The target was plasmid stabilization protein from the Patescibacteria group: MYRPTYTRRFEKEIKKFPKKEQVGILEKIESILENPRKFSIKLETTQPTVYRLRAGEYRIFFGLDDREKIMKIAKVERRTTQTYR

The starting antibody Fv, numbered sequentially along each chain, was: VH: DVQLQESGPSLVKPSQTLSLTCSVTGDLLKFFWISWIRKFPGNRLEYMGYVSVSGKTYYNPSLKSRISITRDTSKNQYYLDLNSVTTEDTATYYCANFPLDYWGQGTLVTVSA VL: DIVLTQSPATLSVTPGNSVSLSCRASQSVGALLHWYQQKSHESPRLLIKAASTRVSGIPSRFSGSGSGTDFTLSINSVETEDFGMYFCQQSQSRPLTFGGGTKLEIK

This is the structural model for those sequences.
């Protein structure tokens, strides 16, 4: 199981969202710790490698350290909405 | 700049519930998984369990019928309850983050009649 | 549970000499073996993570090696502040387990 760590950027970004949605984001991260690669999209152009996870209206970006088995959560952003209501 | 501090009674009678509090301060604390570890007389360390950021728990199977780990994130406090204690539960109790790189100072709990 | 066996139980050393502490796992832990120091009346302090990665702020005289089942913590030129207990800990399998410790003491 990977151990999650969180960047200061992620902490600042997640605080902007309603608390219920913050919990949902964290629950989604924790749900994939056994196999982060299976449930995410690898972004091929990045060094170090970055993965993207969808959590409802949010996208979560993270890196992996396989030697220390760490999932480093780098940022979270809200997906673009098309319309109001 | 993370600080953890254990608090609670230093003496508990057999068959009672041992209840401890971990108070956490510092910048990144709301995303910490909090673990409880105890050190017996004779320097043996035992990992007791954790509570995750989302409130999921893991308990060491040796303790799972007796242990409860809970939290109040609004207070940055984390709680250990150990039921039905015996003198064999006498130990120094620590809270720490997961993966155990920040530790509290420890609190000695003696179980004695 | 993965049992970690540390040896020797006590190691007496004159400051300035070098020492090695052993930790052997009952089954493979890969590289997920960590080393802690605990001085009297203090909490454990993480020294080495993932077998060989020194934690920021830990003196370079501390080093770790090994993988699988056999691990070593080395202290080059022991200083008086280094005396105390040393524990290994594995994070490969739950529950997390600790070794029985090695006491490093002045000869």
């Amino acid at each position: 199981m990977y151990r999650p760590t969180y960047t200061r950027r992620f902490e600042k970004e997640i605080k902007k969202f309603p608390k219920k949605e913050q919990v949902g984001i964290l629950e989604k991260i924790e749900s994939i710790l056994e196999n982060p690669r299976k449930f995410s999209i690898k972004l091929e152009t990045t060094q170090p490698t970055v993965y993207r996870l969808r959590a409802g209206e949010y996208r979560i970006f993270f890196g992996l350290d396989d030697r220390e088995k760490i999932m480093k959560i780098a940022k979270v952003e809200r997906r673009t909405t098309q319309t109001y209501r | 700049d993370v600080q953890l501090q254990e608090s609670g009674p230093s003496l508990v009678k057999p068959s009672q519930t041992l209840s401890l509090t971990c108070s956490v301060t510092g910048d990144l604390l709301k995303f910490f998984w909090i673990s409880w570890i105890r050190k017996f007389p004779g320097n043996r360390l035992e990992y007791m369990g954790y509570v995750s950021v989302s409130g999921k728990t893991y308990y060491n199977p040796s303790l799972k019928s007796r242990i409860s780990i809970t939290r109040d994130t609004s207070k940055n406090q984390y709680y250990l309850d150990l039921n039905s204690v015996t003198t064999e539960d006498t130990a120094t109790y620590y809270c720490a983050n997961f993966p155990l790189d920040y530790w509290g100072q420890g609190t000695l709990v003696t179980v004695s009649a | 549970d993965i049992v970690l066996t540390q040896s020797p139980a006590t190691l007496s050393v004159t400051p300035g000499n070098s020492v090695s502490l052993s930790c052997r796992a009952s089954q493979s832990v890969g590289a997920l073996l960590h080393w802690y120091q605990q001085k009297s009346h203090e909490s454990p302090r993480l020294l080495i993570k993932a077998a060989s990665t020194r934690v920021s702020g830990i003196p370079s005289r501390f080093s770790g090696s090994g993988s699988g089942t056999d691990f070593t913590l080395s202290i080059n030129s022991v200083e008086t502040e280094d005396f105390g207990m040393y524990f290994c800990q594995q994070s490969q399998s739950r529950p997390l387990t600790f070794g029985g410790g090695t006491k490093l003491e002045i000869k």

All structures, and all judgments of whether a change strengthened, weakened or preserved binding, were computed rather than measured.

## Design 1

Tyrosine replaced heavy-chain Leu28, which lay against target Glu11. Glycine and tyrosine replaced light-chain Ser52 and Ser91, which grazed target Arg67 and Arg3, respectively. The predicted call was no appreciable effect on binding, so the start remained the running best.

Heavy-chain Tyr28 hydrogen-bonded to target Gln22 and met Leu26, and heavy-chain Asp27 paired with target Lys15. Losing the light chain's salt bridge to target Glu68 and a hydrogen bond to Arg67 may have offset these gains.

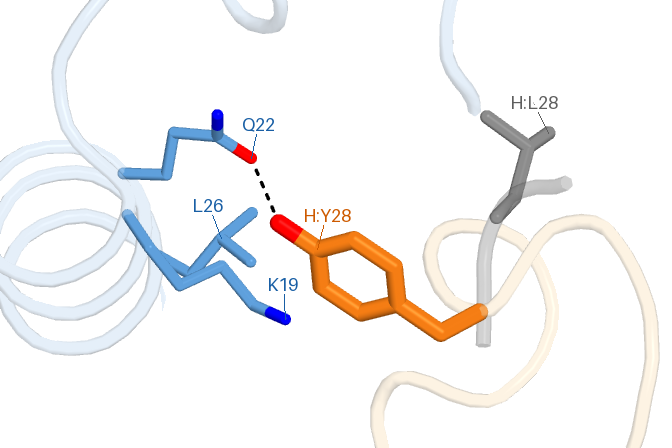
Tyrosine (orange) in place of heavy-chain Leu28 (gray, overlaid on the new pose), with target Lys19, Gln22 and Leu26 (blue). In every panel, a dashed line is a polar contact in that particular model; only those that persist from model to model count as bonds in the text.

## Design 2

Threonine was put in place of light-chain Ser91, at the fringe of target Arg3. Predicted affinity was similar to that of the running best, and serine was retained. The extra methyl group left the contact marginal.

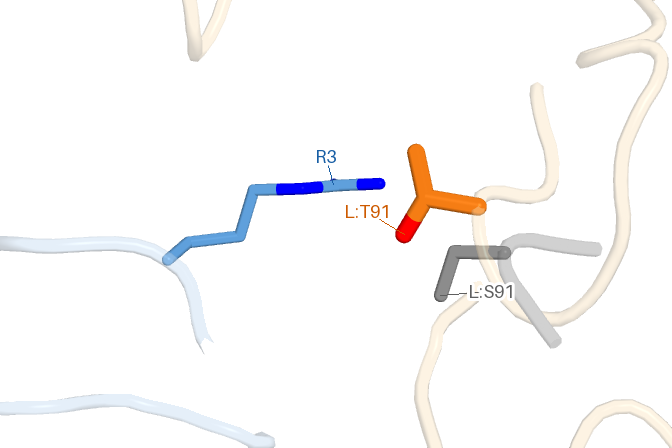
Threonine in place of light-chain Ser91, with target Arg3.

## Design 3

Leucine replaced heavy-chain Phe31, which nestled among target Tyr6, Phe10, Glu11, Ile14 and Leu26. Aspartate replaced heavy-chain Ser54, which touched target Glu27 and hydrogen-bonded to Glu30. With both in place, predicted engagement was far worse than for the running best.

No reliable pose emerged. A smaller hydrophobic anchor and a carboxylate beside two glutamates were both plausible liabilities.

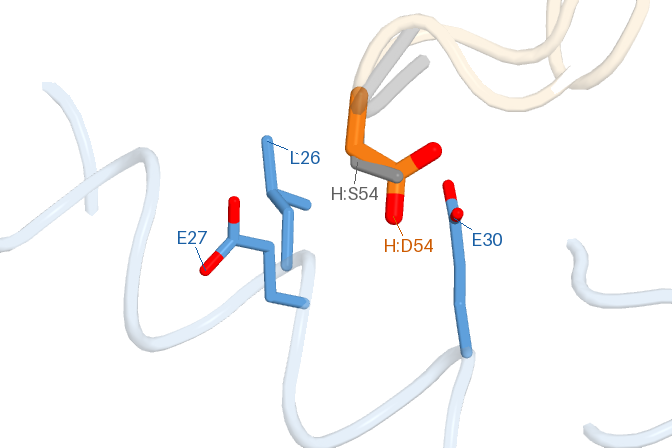
Aspartate in place of heavy-chain Ser54, overlaid on the earlier pose, with target Leu26, Glu27 and Glu30.

## Design 4

Alanine replaced heavy-chain Val53 in CDR-H2, which touched target Leu26 and made a backbone hydrogen bond to Glu30. Tyrosine replaced light-chain Gln92, which had no persistent contact. With these changes, predicted binding improved greatly, giving a new running best.

Alanine kept the backbone bond, while heavy-chain Ser54 took over the contact with target Leu26. The tyrosine made no lasting contact. A smaller side chain may have let CDR-H2 settle better, although this design did not separate the changes.

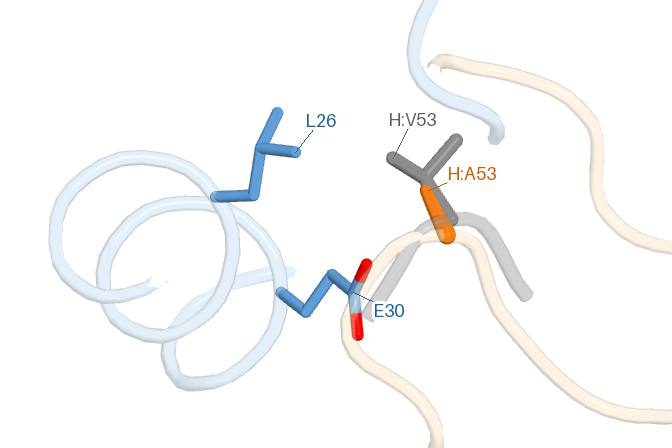
Alanine in place of heavy-chain Val53, with target Leu26 and Glu30.

## Design 5

Phenylalanine replaced heavy-chain Trp33, which covered target Met1, Pro4, Glu30 and Leu33. Arginine replaced heavy-chain Pro99, which touched target Arg3. Built from the running best, this variant was predicted to be much the weaker binder.

Phenylalanine reached only target Pro4 and Glu30, and arginine lay against target Arg3 and Thr5. Reduced hydrophobic coverage, neighboring positive charges or both could have been responsible.

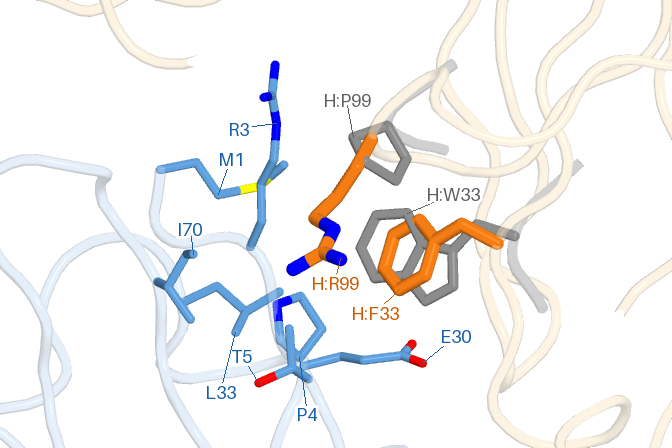
Phenylalanine and arginine in place of heavy-chain Trp33 and Pro99, with target Met1, Arg3, Pro4, Thr5, Glu30 and Leu33.

## Design 6

Leucine was put in place of heavy-chain Pro99, in CDR-H3 against target Arg3. Predicted affinity was classed as improved, and this became the running best.

Leucine kept that contact. Heavy-chain Trp33 gained a hydrogen bond to target Tyr6, and heavy-chain Ala53 and Phe98 reached target Leu26 and Pro4, respectively. Releasing proline's backbone constraint may have helped these residues seat themselves.

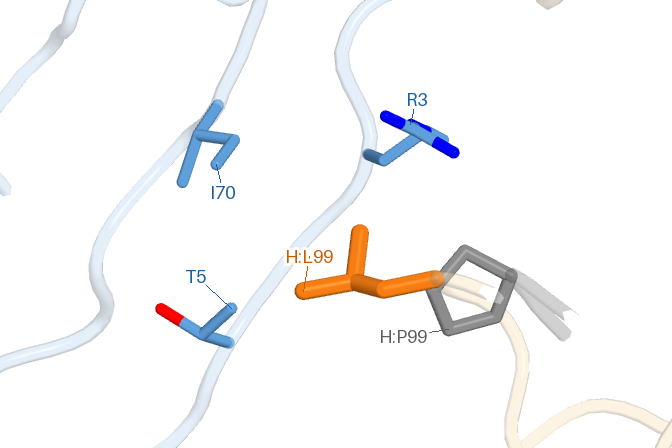
Leucine in place of heavy-chain Pro99, with target Arg3, Thr5 and Ile70.

## Design 7

Valine replaced heavy-chain Ser54, which touched target Leu26 and Glu27 and hydrogen-bonded to Glu30. Arginine replaced light-chain Ser52, by then hydrogen-bonded to target Arg67. The predicted call was reduced binding.

Valine kept the packing and backbone bond but had no hydroxyl for target Glu30, while arginine brought like charge against target Arg67. Either could have accounted for the decline.

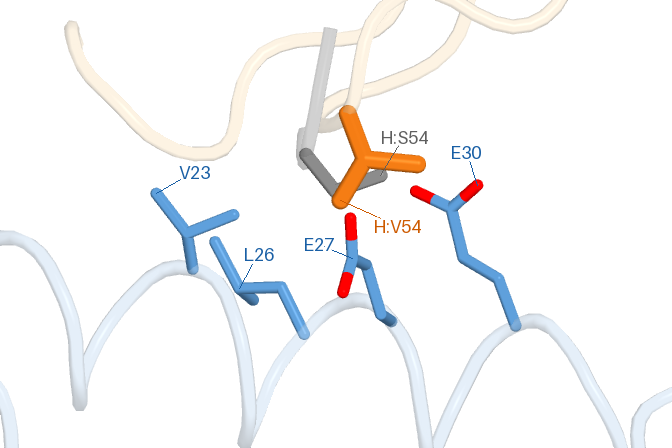
Valine in place of heavy-chain Ser54, with target Val23, Leu26, Glu27 and Glu30.

## Design 8

Valine was put in place of heavy-chain Ala53, which touched target Leu26 and bonded through its backbone to Glu30. Predicted affinity was far lower than that of the running best.

Valine still met target Leu26 but lost the backbone bond, and heavy-chain Trp33 lost its packing with target Pro4 and its bond to Tyr6. This isolated reversal suggested that a branched side chain crowded the loop against the target helix.

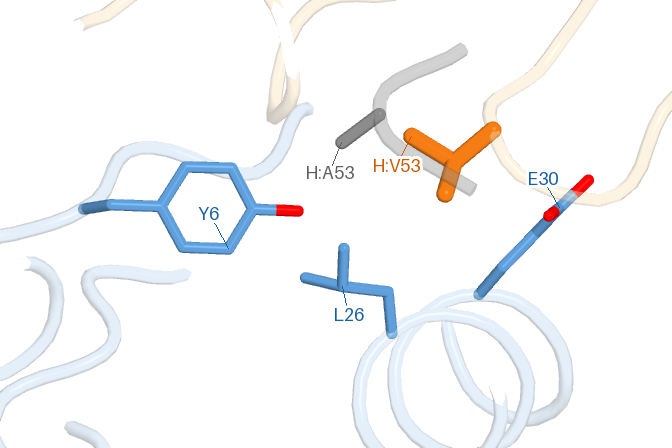
Valine in place of heavy-chain Ala53, with target Tyr6, Leu26 and Glu30.

## Design 9

Leucine replaced heavy-chain Phe31, which contacted target Tyr6, Glu11, Ile14 and Leu26, and phenylalanine replaced heavy-chain Tyr50, which grazed target Met1. Leucine also replaced light-chain Ala50, which touched target Glu68 and made a backbone bond to Arg67. With these in place, the target was predicted to be engaged far worse than by the running best.

The variant could not be placed confidently. It shared heavy-chain Leu31 with design 3, which cast suspicion on that change without isolating it.

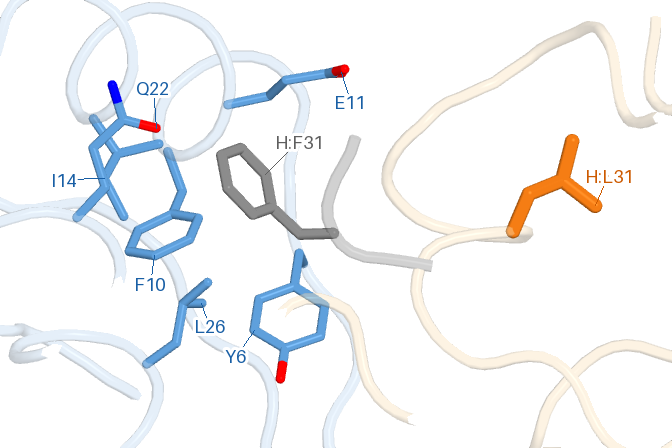
Leucine in place of heavy-chain Phe31, overlaid on the earlier pose, with target Tyr6, Phe10, Glu11, Ile14 and Leu26.

## Design 10

Isoleucine replaced heavy-chain Ser54, a hydrogen-bond partner of target Glu30, and tyrosine replaced heavy-chain Phe98, which touched target Met1, Arg3 and Pro4. Tryptophan replaced light-chain Ala50, beside target Arg67 and Glu68. With these changes, predicted binding weakened sharply.

The pose was too uncertain to assign contacts. All three side chains had grown, so crowding was a possible cause.

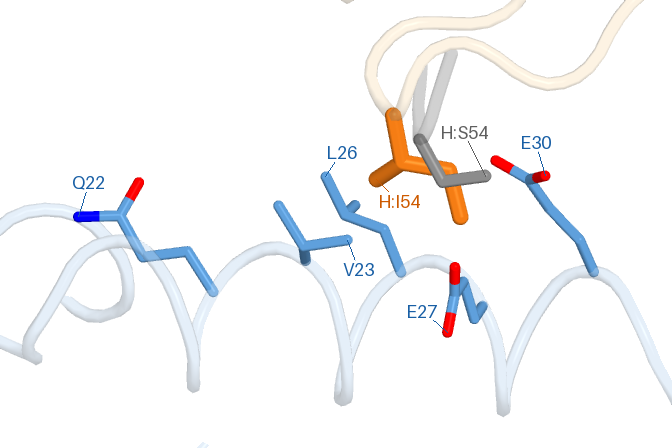
Isoleucine in place of heavy-chain Ser54, overlaid on the earlier pose, with target Val23, Leu26, Glu27 and Glu30.

## Design 11

Tyrosine and valine replaced heavy-chain Ser52 and Ala53, both hydrogen-bonded to target Glu30. Lysine replaced light-chain Leu32, which rested on target Glu68 and Lys69. Derived from the running best, the variant was predicted to be a far weaker binder.

No dependable pose was found. Given design 8, valine alone might have sufficed, leaving the other changes unresolved.

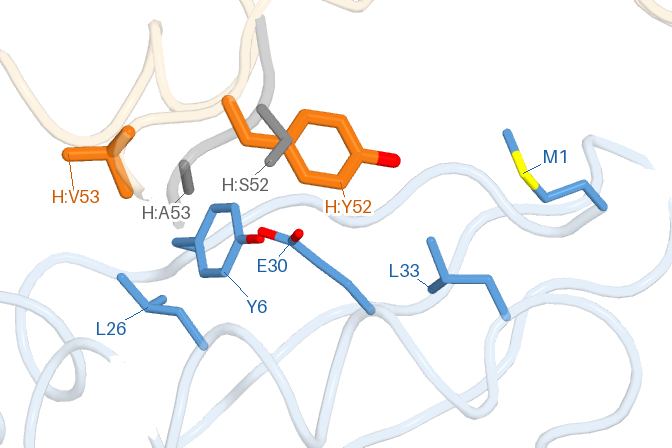
Tyrosine and valine in place of heavy-chain Ser52 and Ala53, overlaid on the earlier pose, with target Met1, Tyr6, Leu26, Glu30 and Leu33.

## Design 12

Tryptophan replaced heavy-chain Leu28, which skimmed target Tyr6, Thr7, Arg8 and Glu11. Arginine replaced heavy-chain Ser52, bonded to target Glu30, and tyrosine replaced light-chain Arg94, which touched target Met1. Predicted affinity was classed as severely compromised.

Tryptophan grazed target Val23, arginine formed a salt bridge with target Glu34, and tyrosine still met target Met1. However, the pose shifted, perhaps to accommodate the added bulk, and heavy-chain Phe31 lost target Tyr6 and Glu11.

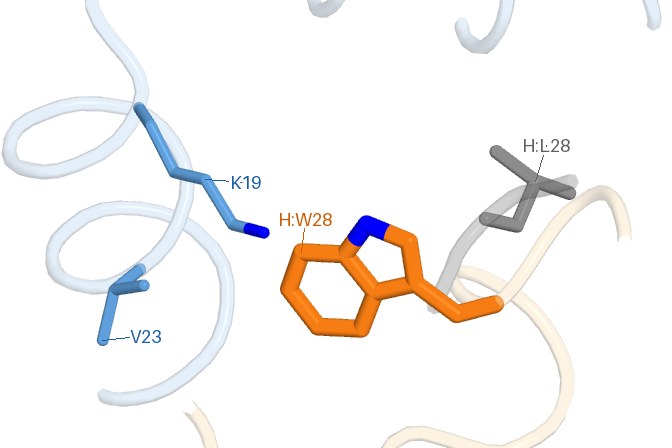
Tryptophan in place of heavy-chain Leu28, with the old binder overlaid on the new pose, and target Lys19 and Val23.

## Design 13

Serine was put in place of light-chain Ala31, which brushed target Arg67 from CDR-L1. The predicted call was essentially unchanged binding, and the running best stood. Serine hydrogen-bonded to the backbone of target Arg67, perhaps only repaying the cost of shedding water.

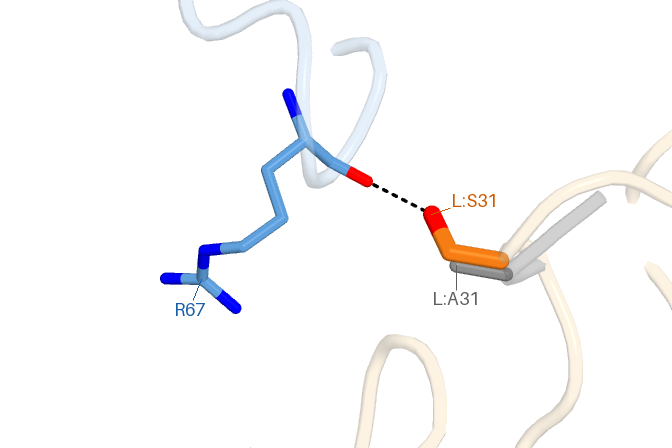
Serine in place of light-chain Ala31, with target Arg67.

## Design 14

Isoleucine replaced heavy-chain Phe98, which contacted target Met1, Arg3 and Pro4, and serine again replaced light-chain Ala31 near target Arg67. Predicted affinity was similar to that of the running best, which was retained.

Serine repeated its hydrogen bond, while isoleucine touched only target Arg3. Comparison with design 13 suggested that the aromatic ring was dispensable.

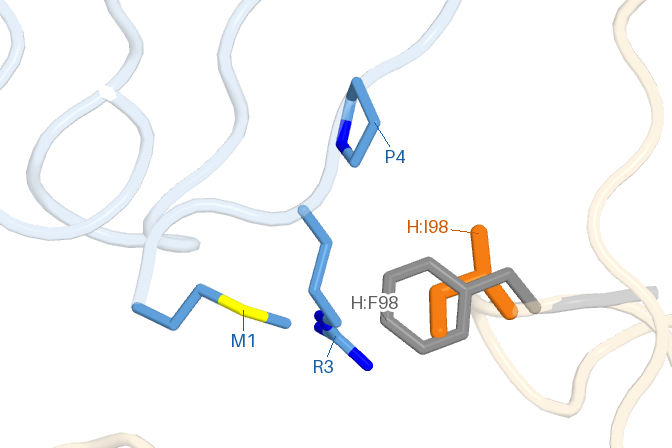
Isoleucine in place of heavy-chain Phe98, with target Met1, Arg3 and Pro4.

## Design 15

Serine was put in place of heavy-chain Tyr50, which scarcely reached target Met1. With serine there, predicted engagement was far worse than for the running best.

Serine made no persistent contact, the pose moved, and heavy-chain Phe31 lost target Tyr6 and Glu11. The tyrosine's slight direct contact did not explain so large an effect, but its ring may have braced neighboring binder residues.

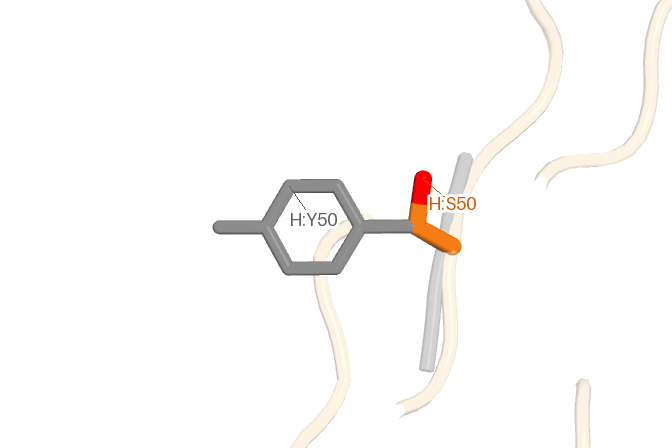
Serine in place of heavy-chain Tyr50, with the old binder overlaid on the new pose.

## Design 16

Serine replaced heavy-chain Leu28, which lightly touched target Tyr6, Thr7, Arg8 and Glu11. As in design 14, isoleucine replaced heavy-chain Phe98 and serine replaced light-chain Ala31. With these changes, predicted binding improved, and all three entered the running best.

The repeated changes made the same contacts as before, heavy-chain Ser28 only grazed target Glu11, and heavy-chain Tyr50 settled against target Met1. The difference from design 14 pointed to heavy-chain Ser28 in this background, although its own contacts did not explain the gain.

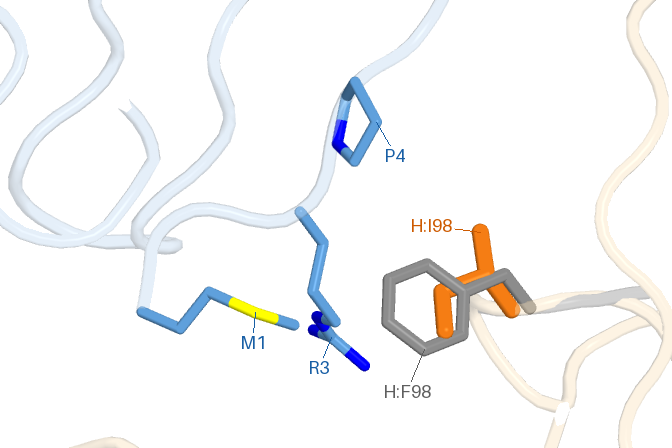
Isoleucine in place of heavy-chain Phe98, with target Met1, Arg3 and Pro4.

## Design 17

Tyrosine replaced heavy-chain Ser52, hydrogen-bonded to target Glu30, and glutamate replaced light-chain Ser91, at the edge of target Arg3. Built from the running best, this variant was predicted to bind much more weakly.

Glutamate formed a salt bridge with target Arg3, but tyrosine lay against target Glu30 without bonding, and heavy-chain Trp33 lost its bond to target Tyr6. As in designs 11 and 12, bulk at heavy-chain position 52 was a suspect, though never tested alone.

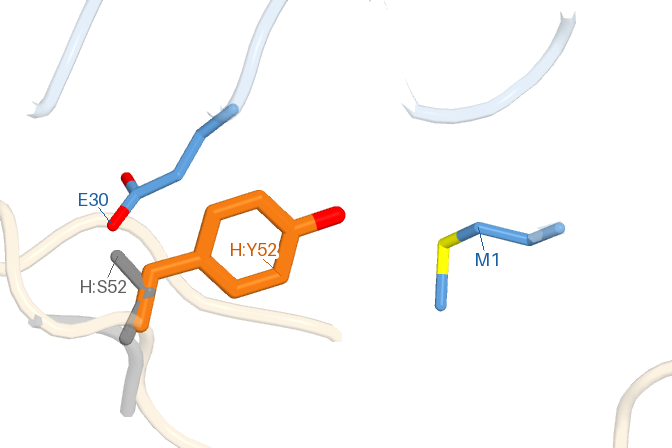
Tyrosine in place of heavy-chain Ser52, with target Met1 and Glu30.

## What the predictions favored

Design 16 was best overall, with far stronger predicted binding than the start and a confidently modelled interface. It carried heavy-chain Ser28, Ala53, Ile98 and Leu99, and light-chain Ser31 and Tyr92.

Its sequence was: VH: DVQLQESGPSLVKPSQTLSLTCSVTGDSLKFFWISWIRKFPGNRLEYMGYVSASGKTYYNPSLKSRISITRDTSKNQYYLDLNSVTTEDTATYYCANILLDYWGQGTLVTVSA VL: DIVLTQSPATLSVTPGNSVSLSCRASQSVGSLLHWYQQKSHESPRLLIKAASTRVSGIPSRFSGSGSGTDFTLSINSVETEDFGMYFCQQSYSRPLTFGGGTKLEIK

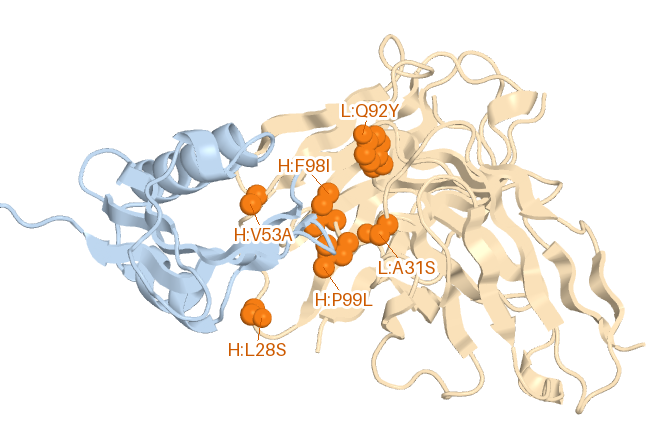
The final complex, with the target pale blue, the binder pale orange and side chains differing from the start as orange spheres.

The predictions favored heavy-chain aromatics: Phe31 against target Glu11, Ile14 and Leu26, Trp33 against target Pro4, Tyr6 and Leu33, and Tyr50 as a probable support. Around target Glu30, they favored small hydrogen-bonding residues, namely heavy-chain Ser52, Ser54 and, through its backbone, Ala53. Elsewhere in the heavy chain, leucine surpassed proline at 99, serine surpassed leucine at 28, and either phenylalanine or isoleucine served at 98. Light-chain Leu32, Lys49, Ala50 and Thr53 held target Arg67 to Lys69 through packing, a salt bridge and hydrogen bonds.

The clearest changes to avoid were valine at heavy-chain 53 and serine at heavy-chain 50. Combined changes argued less firmly against shrinking heavy-chain Phe31 or Trp33, enlarging heavy-chain Ser52, heavy-chain Ser54 or light-chain Ala50, and placing like charges near target Arg3, Glu30 or Arg67. An added hydrogen bond or salt bridge did not guarantee better predicted binding, particularly when existing contacts were lost.